# Mutational analysis of a minibinder against a bacterial host attachment protein

The target is a bacterial host attachment protein.

Target sequence: MKKEAGLWIDHRKAVIVIVTDKGEETKEITSNVEKRVRFSGGSHSVSADGRQQATAEDQRDRKYANHLNRYYDEVVAYIHDAETVQIFGPGEAKGELEKRLGRKNFAGHVDVIETVDKMTDRQIAAKVRLRFKDE

Starting binder sequence: PGPKEVLEEGLARLPPERRSLETQWARNALKRGNFRVFRSVLKSIARLAGSPELAEVARPREARALFEEMRAELAAQ

The two are predicted to dock like this:
Amino acid sequence: MKKEAGLWIDHRKAVIVIVTDKGEETKEITSNVEKRVRFSGGSHSVSADGRQQATAEDQRDRKYANHLNRYYDEVVAYIHDAETVQIFGPGEAKGELEKRLGRKNFAGHVDVIETVDKMTDRQIAAKVRLRFKDE
Amino acid sequence: PGPKEVLEEGLARLPPERRSLETQWARNALKRGNFRVFRSVLKSIARLAGSPELAEVARPREARALFEEMRAELAAQ
């Protein structure tokens, strides 16, 4: 079955439009990573060597990366069998997702990766529908 | 220059990480016999590299000829 995907993504959410012969669907996936990264290191203690703060910072960084990877894997699950994917977004998430697709041996192609600050569901759908017809 | 040389020149204009990804996807499309994905890769490289010559190679008839040539080279290995 022919499947084309397009999405707008940042570190907070992904809005995914998928077009097939059977129709079009839109899905939003929320990362919640920013809510989960507000761990403050607990003690606020003024350790003389600062080692306790460095350890808390390392734990927060690890939790942040783990949440992002789970979020990206959830996005990949929706798009992994698409022939082409267009990825839009304002920052680093689009490139990080693309690398994740590469690590997952994506059989299709990421044919657009583009910086876009804002994008409506309708705008994403239009680009995906245009690509779906470009055969 | 021939179509394969045009493709190689376009790839060379890309940053190394981008070049590696596009090369991987093109190679996968050739191995799997997926022309639509292969042509998608050519179009992407042409756009990213700013290569009007590669954009011509990415037209359907031209891209098909290159696809078949490169698949024949793989089969000869």

All structures and binding changes described here are computed predictions, not laboratory measurements.

## The binding face of helices 2 and 3

Within the binder, the p.Trp25Glu/p.Arg36Asp/p.Ser44Tyr change greatly decreases predicted affinity. In the starting design, which serves as the reference, Trp25 on helix 2 lies against target Glu98, His109 and Val110. On helix 3, Arg36 forms salt bridges with target Glu4, Glu83 and Glu135, while Ser44 grazes target His109. The variant cannot be placed reliably on the target. Lost aromatic packing and an aspartate facing acidic residues are both plausible causes, and the reference stands.

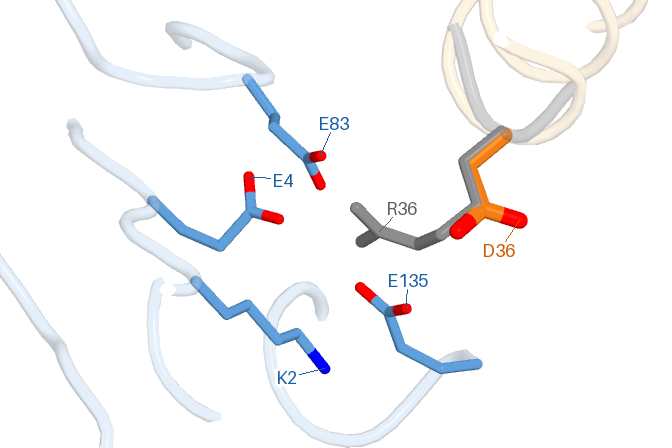
The p.Arg36Asp mutation, overlaid on the reference pose near target Lys2, Glu4, Glu83 and Glu135, with the old side chain gray, the new one orange and target residues blue. Each close-up shows one of several predicted models, with close polar atoms joined by dashes; the discussion ignores those that don't recur across predictions.

Against the reference, the p.Val37Ser/p.Ser40Lys variant loses heavily on predicted affinity. Binder Val37 rests on target Gly108, and binder Ser40 hydrogen bonds to target His109 and Arg131. No dependable complex emerges after the mutations. Serine offers less nonpolar surface than valine, and a long, positive lysine may fit poorly where a small hydroxyl meets an arginine.

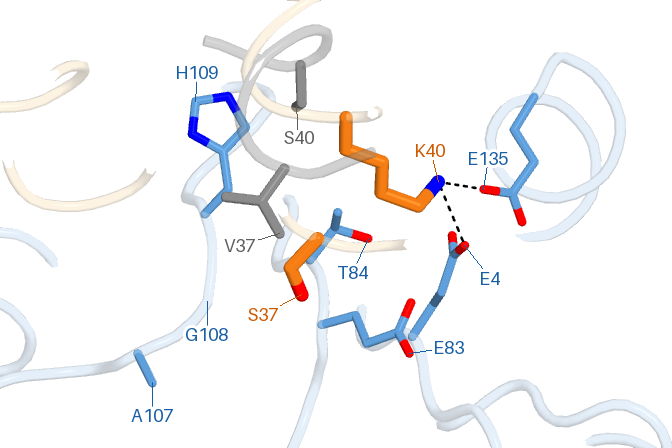
The p.Val37Ser/p.Ser40Lys mutations, with target residues including Glu83, Gly108 and His109.

The p.Ser44Thr/p.Ala65Arg form of the binder is predicted to grip the target more tightly and becomes the reference. Where serine only brushes target His109, Thr44 packs against it and hydrogen bonds to the backbone of target Asp111. Threonine keeps a hydroxyl and adds a methyl group, which probably improves the fit. Position 65, on helix 5, has no lasting target contact, although its contribution is not isolated. The gain comes despite lost contacts elsewhere, including the salt bridge from binder Glu17 to target Lys99.

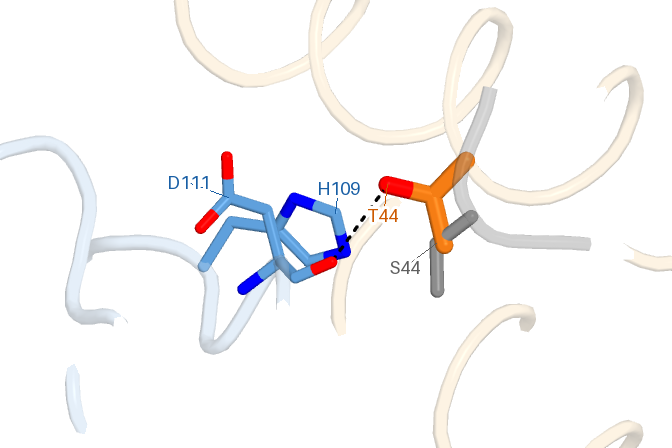
The p.Ser44Thr mutation beside target His109 and Asp111.

One would expect the p.Arg36Glu/p.Arg39Glu variant, compared with the reference, to bind far more weakly. Binder Arg36 pairs with target Glu83 and Glu135, and binder Arg39 lightly touches the latter. Reversing both charges leaves the binding mode uncertain. The likely explanation is repulsion from this acidic patch, which the nearby target Lys2 appears unable to offset.

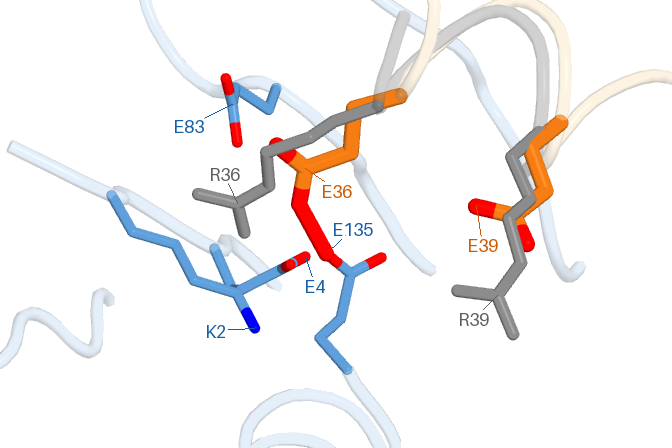
The p.Arg36Glu/p.Arg39Glu mutations near target Lys2, Glu4, Glu83 and Glu135.

The p.Glu22Ser/p.Trp25Phe mutations render the binder much less potent in modelled binding. In the reference, binder Glu22 hydrogen bonds to target His109, while binder Trp25 covers that histidine and target Glu98 and Val110. The variant has no trustworthy placement. Serine may be too short to keep the hydrogen bond, and phenylalanine provides a smaller ring without a polar group.

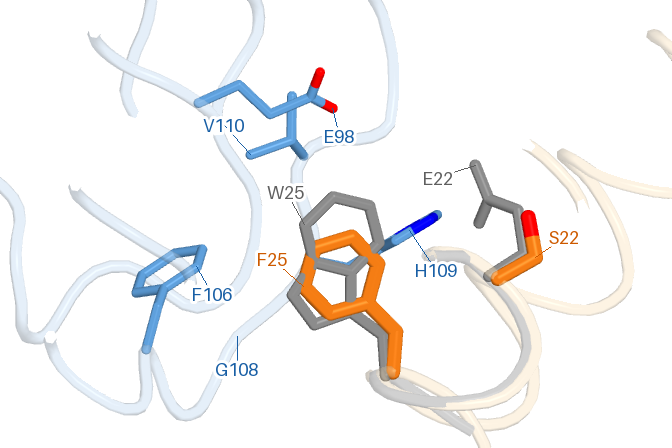
The p.Glu22Ser/p.Trp25Phe mutations, overlaid on the reference pose near target Glu98, His109 and Val110.

## Contacts around target His109, Asp111 and Asp134

The p.Glu8Gln/p.Ser20Glu/p.Lys43Arg change decreases the binder's computed affinity. Binder positions 8 and 20 make no stable target contact before or after. On helix 3, Arg43 behaves like the lysine it replaces, pairing with target Asp134 while lying near the positive target Arg131. Binder Thr44, however, loses its hydrogen bond to the target Asp111 backbone. That loss may matter, but the contacts do not reveal which mutation causes it.

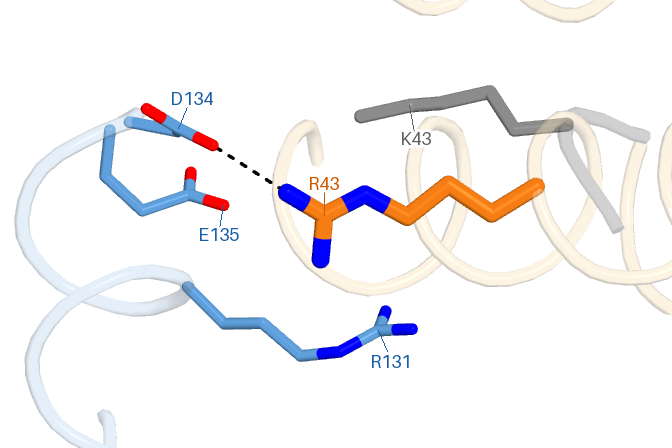
The p.Lys43Arg mutation near target Arg131, Asp134 and Glu135.

Set against the reference, the p.Arg32Ile/p.Thr44Asn variant loses by a wide margin on predicted affinity. Binder Arg32, on helix 2, leans on target Ala107, and binder Thr44 engages target His109 and Asp111. With both replaced, no clear bound arrangement is found. Isoleucine may lack the reach of arginine, while asparagine may not reproduce threonine's compact pairing of methyl and hydroxyl groups.

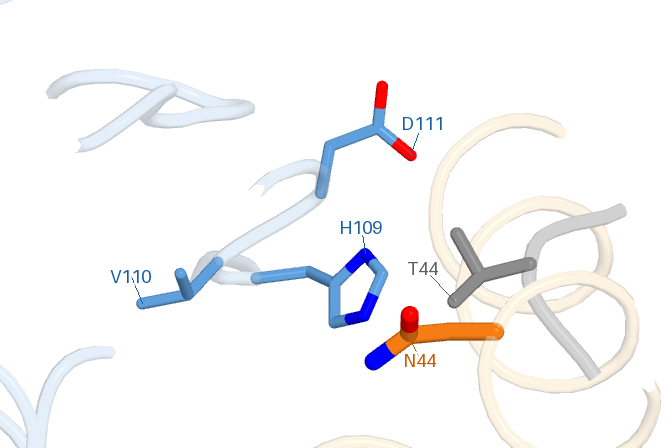
The p.Thr44Asn mutation beside target His109, Val110 and Asp111.

The p.Trp25Tyr/p.Leu48Glu/p.Arg61Glu form is predicted to grip the target far more tightly and is carried forward as the reference. Like tryptophan, binder Tyr25 packs against target His109 and Val110, but it hydrogen bonds to target Glu98 where tryptophan only rests against it. A ring tipped with a hydroxyl seems well suited to this partly nonpolar, partly acidic site. The salt bridge from binder Glu17 to target Lys99 also returns. Binder positions 48 and 61 form no steady contacts with the target, so tyrosine is the likeliest contributor, though indirect effects of the glutamates remain possible.

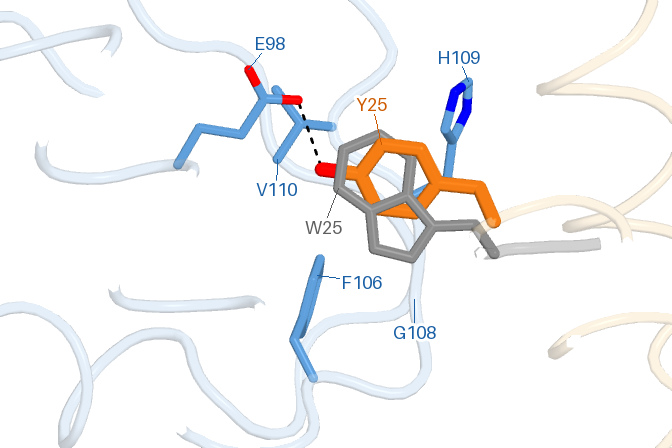
The p.Trp25Tyr mutation among target Glu98, Phe106, Gly108, His109 and Val110.

The p.Asn34Arg/p.Arg47Phe variant would be expected to bind more weakly than this reference. Binder position 34, in a loop, stays peripheral: asparagine skims target Glu83, and arginine skims target Glu83 and Ala107 without forming a salt bridge. On helix 3, Arg47 hydrogen bonds to the target Asp111 backbone, whereas Phe47, whose side chain has no donor, makes no lasting contact. This loss probably contributes, as may the broken salt bridge between binder Glu17 and target Lys99.

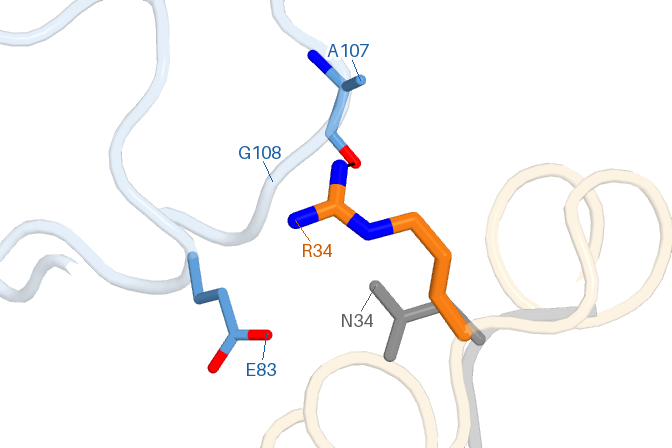
The p.Asn34Arg mutation near target Glu83, Ala107 and Gly108.

## The acidic patch around target Glu83

Introducing p.Asn28Trp/p.Arg36Asp/p.Thr44Tyr renders the binder far less potent in predicted binding. In the reference, binder Asn28 just reaches target Phe106, binder Arg36 bridges to target Glu4 and Glu83, and binder Thr44 fits against target His109 and Asp111. The variant adopts no reliable orientation. Charge reversal at position 36 is again a suspect, but either new aromatic side chain could also crowd the interface.

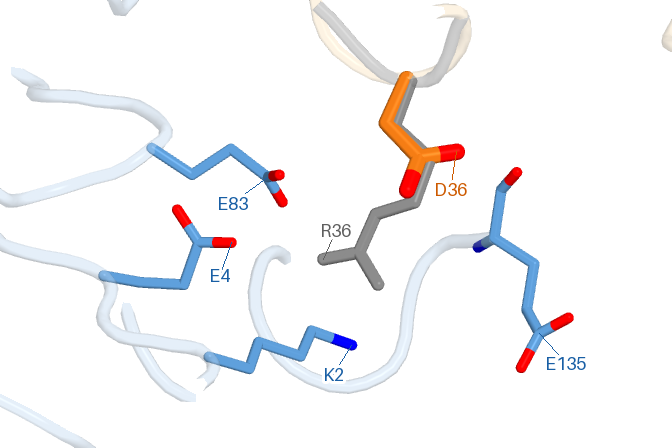
The p.Arg36Asp mutation, superimposed on the reference pose with target Lys2, Glu4, Glu83 and Glu135.

Within the binder, the p.Arg36Glu/p.Val41Tyr change sharply decreases modelled affinity. It replaces the arginine serving the acidic patch and enlarges a helix 3 valine that sits against target His109. No credible complex results. Every design with an acidic residue at position 36 fares badly, consistent with repulsion, although each also carries other mutations. Here the tyrosine may be too bulky for the space that valine fills.

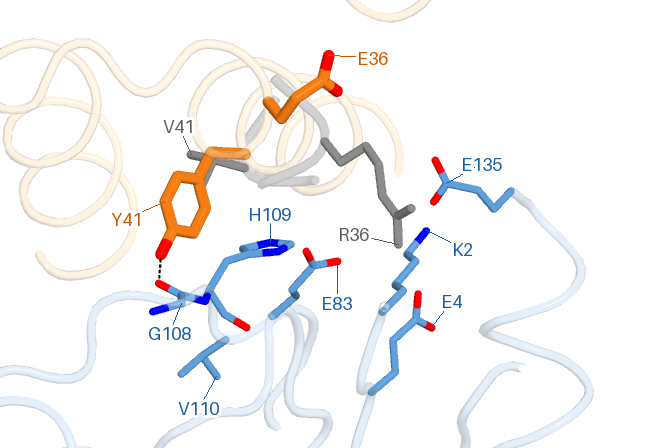
The p.Arg36Glu/p.Val41Tyr mutations, with target residues including Glu4, Glu83, His109 and Glu135.

## The target helices bearing Glu98 and Asp134

Against the reference, the p.Glu8Gln/p.Tyr25Phe variant loses heavily on computed affinity. Binder Phe25 still packs against target His109 and Val110 and adds target Phe106, but it cannot hydrogen bond to target Glu98. Binder Glu22 now lies close to that like-charged glutamate, and binder Thr44 loses its bond to target Asp111. New packing by binder Glu17 and Leu21 does not make up the difference. These changes suggest that the tyrosine hydroxyl matters, although Gln8 on helix 1 could contribute without a steady contact of its own.

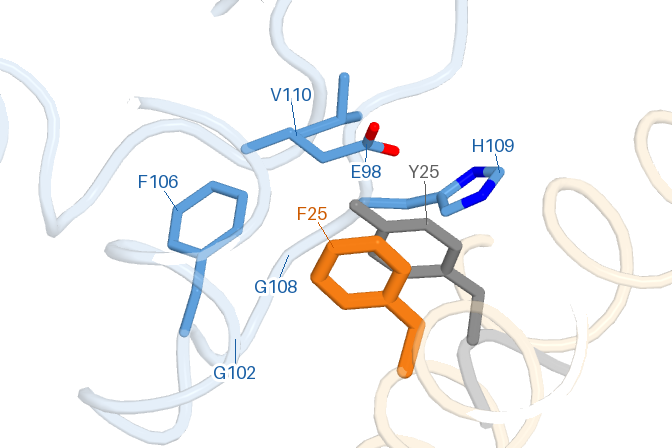
The p.Tyr25Phe mutation, with target residues including Glu98, Phe106, His109 and Val110.

The p.Ser20Glu/p.Lys43Arg form is predicted to grip the target more tightly and becomes the reference. The contacts do not explain the gain: binder Glu20 has no stable partner on the target, and binder Arg43 keeps lysine's salt bridge to target Asp134 and its proximity to target Arg131. Binder Val37 even loses packing against target Glu83. The same pair fares worse in the earlier design containing p.Glu8Gln, so either that mutation or the different background may account for the contrast.

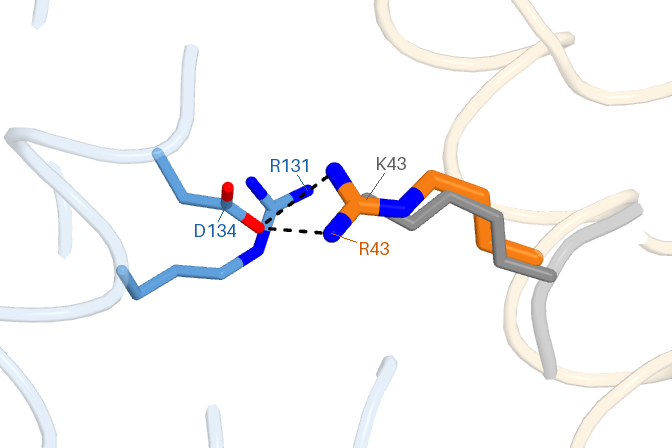
The p.Lys43Arg mutation beside target Arg131 and Asp134.

One would expect the p.Pro1Gln/p.Arg43Lys variant to bind about as tightly as the reference, which is retained. The binder's first residue makes no steady target contact in either form. Binder Lys43 stays near target Arg131 but lacks the salt bridge to target Asp134, while binder Arg36 gains packing against target Glu135. The tie suggests that position 43 tolerates either basic residue, and it cautions against crediting the preceding gain to arginine alone.

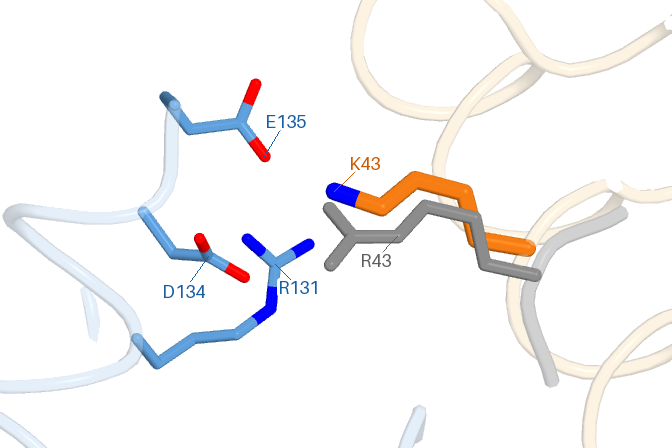
The p.Arg43Lys mutation near target Arg131, Asp134 and Glu135.

## The surface spanning target Glu98 and His109

The p.Arg18Ile/p.Val41Ser mutations render the binder much less potent in computed binding. Arg18, on binder helix 2, forms a salt bridge with target Glu98 that isoleucine cannot supply. Serine at binder position 41 removes the methyl groups that valine presents to target His109. The variant's position on the target is unresolved, and either loss could be responsible.

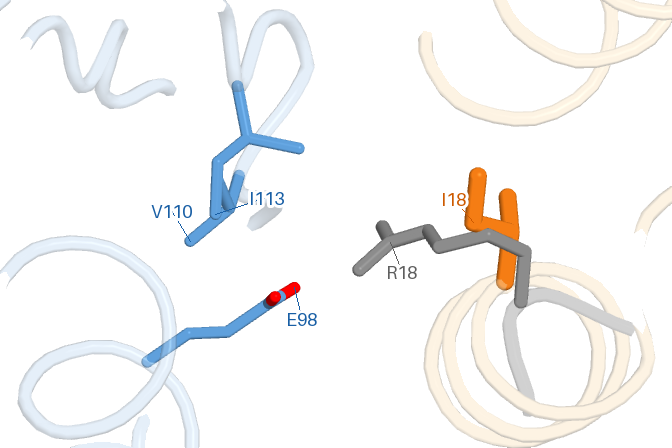
The p.Arg18Ile mutation, overlaid on the reference pose near target Glu98, Val110 and Ile113.

The p.Tyr25Trp/p.Val41Thr change greatly decreases the binder's predicted affinity. It removes the tyrosine hydroxyl that bonds to target Glu98 and puts a polar group where valine meets target His109, leaving no well-defined complex. Tryptophan supports a defined interface in the starting design, so threonine may share responsibility. Because threonine and valine are similar in size, this would imply that position 41 needs nonpolar character as well as the appropriate shape.

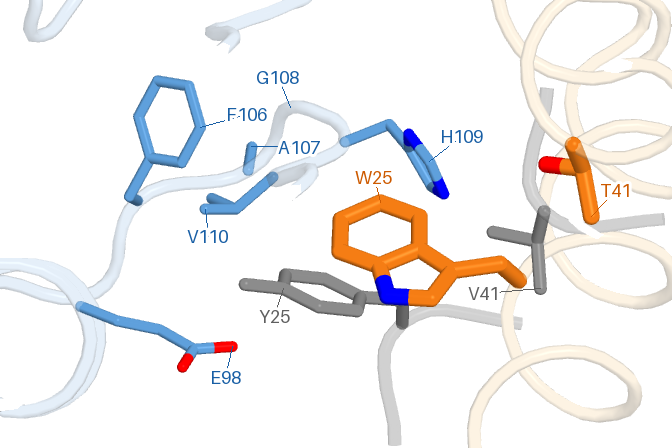
The p.Tyr25Trp/p.Val41Thr mutations, with target residues including Glu98, His109 and Val110.

## The whole interface

The best design carries p.Ser20Glu/p.Trp25Tyr/p.Lys43Arg/p.Ser44Thr/p.Leu48Glu/p.Arg61Glu/p.Ala65Arg. It is predicted to bind far more tightly than the starting design, through a confidently modelled interface.

Final binder sequence: PGPKEVLEEGLARLPPERRELETQYARNALKRGNFRVFRSVLRTIAREAGSPELAEVARPEEARRLFEEMRAELAAQ

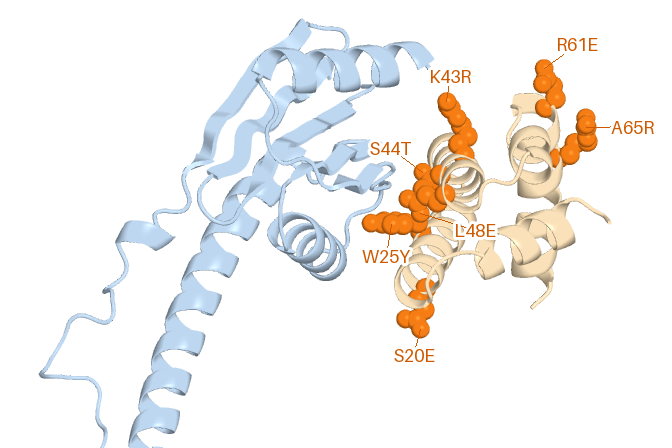
The final complex, with the target pale blue, the binder pale orange and side chains that differ from the start shown as orange spheres.

The predictions favor a binder whose helices 2 and 3 fit closely around the target loop from Ala107 to Asp111. At the center, they favor tyrosine at binder position 25, packing against the loop while bonding to target Glu98, and threonine at 44, touching target His109 while bonding to the target Asp111 backbone. The binder's compact Val37, Ser40 and Val41 line the loop, and its longer Glu22, Arg32 and Arg47 reach target His109, Ala107 and Asp111, respectively.

Around this center, the predictions favor complementary charges: binder Glu17 opposite target Lys99, binder Arg18 opposite target Glu98, binder Arg36 opposite target Glu83 and Glu135, and arginine or lysine at binder position 43 near target Asp134. They disfavor designs with an acidic residue at 36, phenylalanine or glutamate at 25, a bulky or polar replacement at 41, tyrosine or asparagine at 44, or a nonpolar residue in place of the arginines at 18, 32 and 47. Because every variant combines mutations, these preferences for individual positions remain inferences.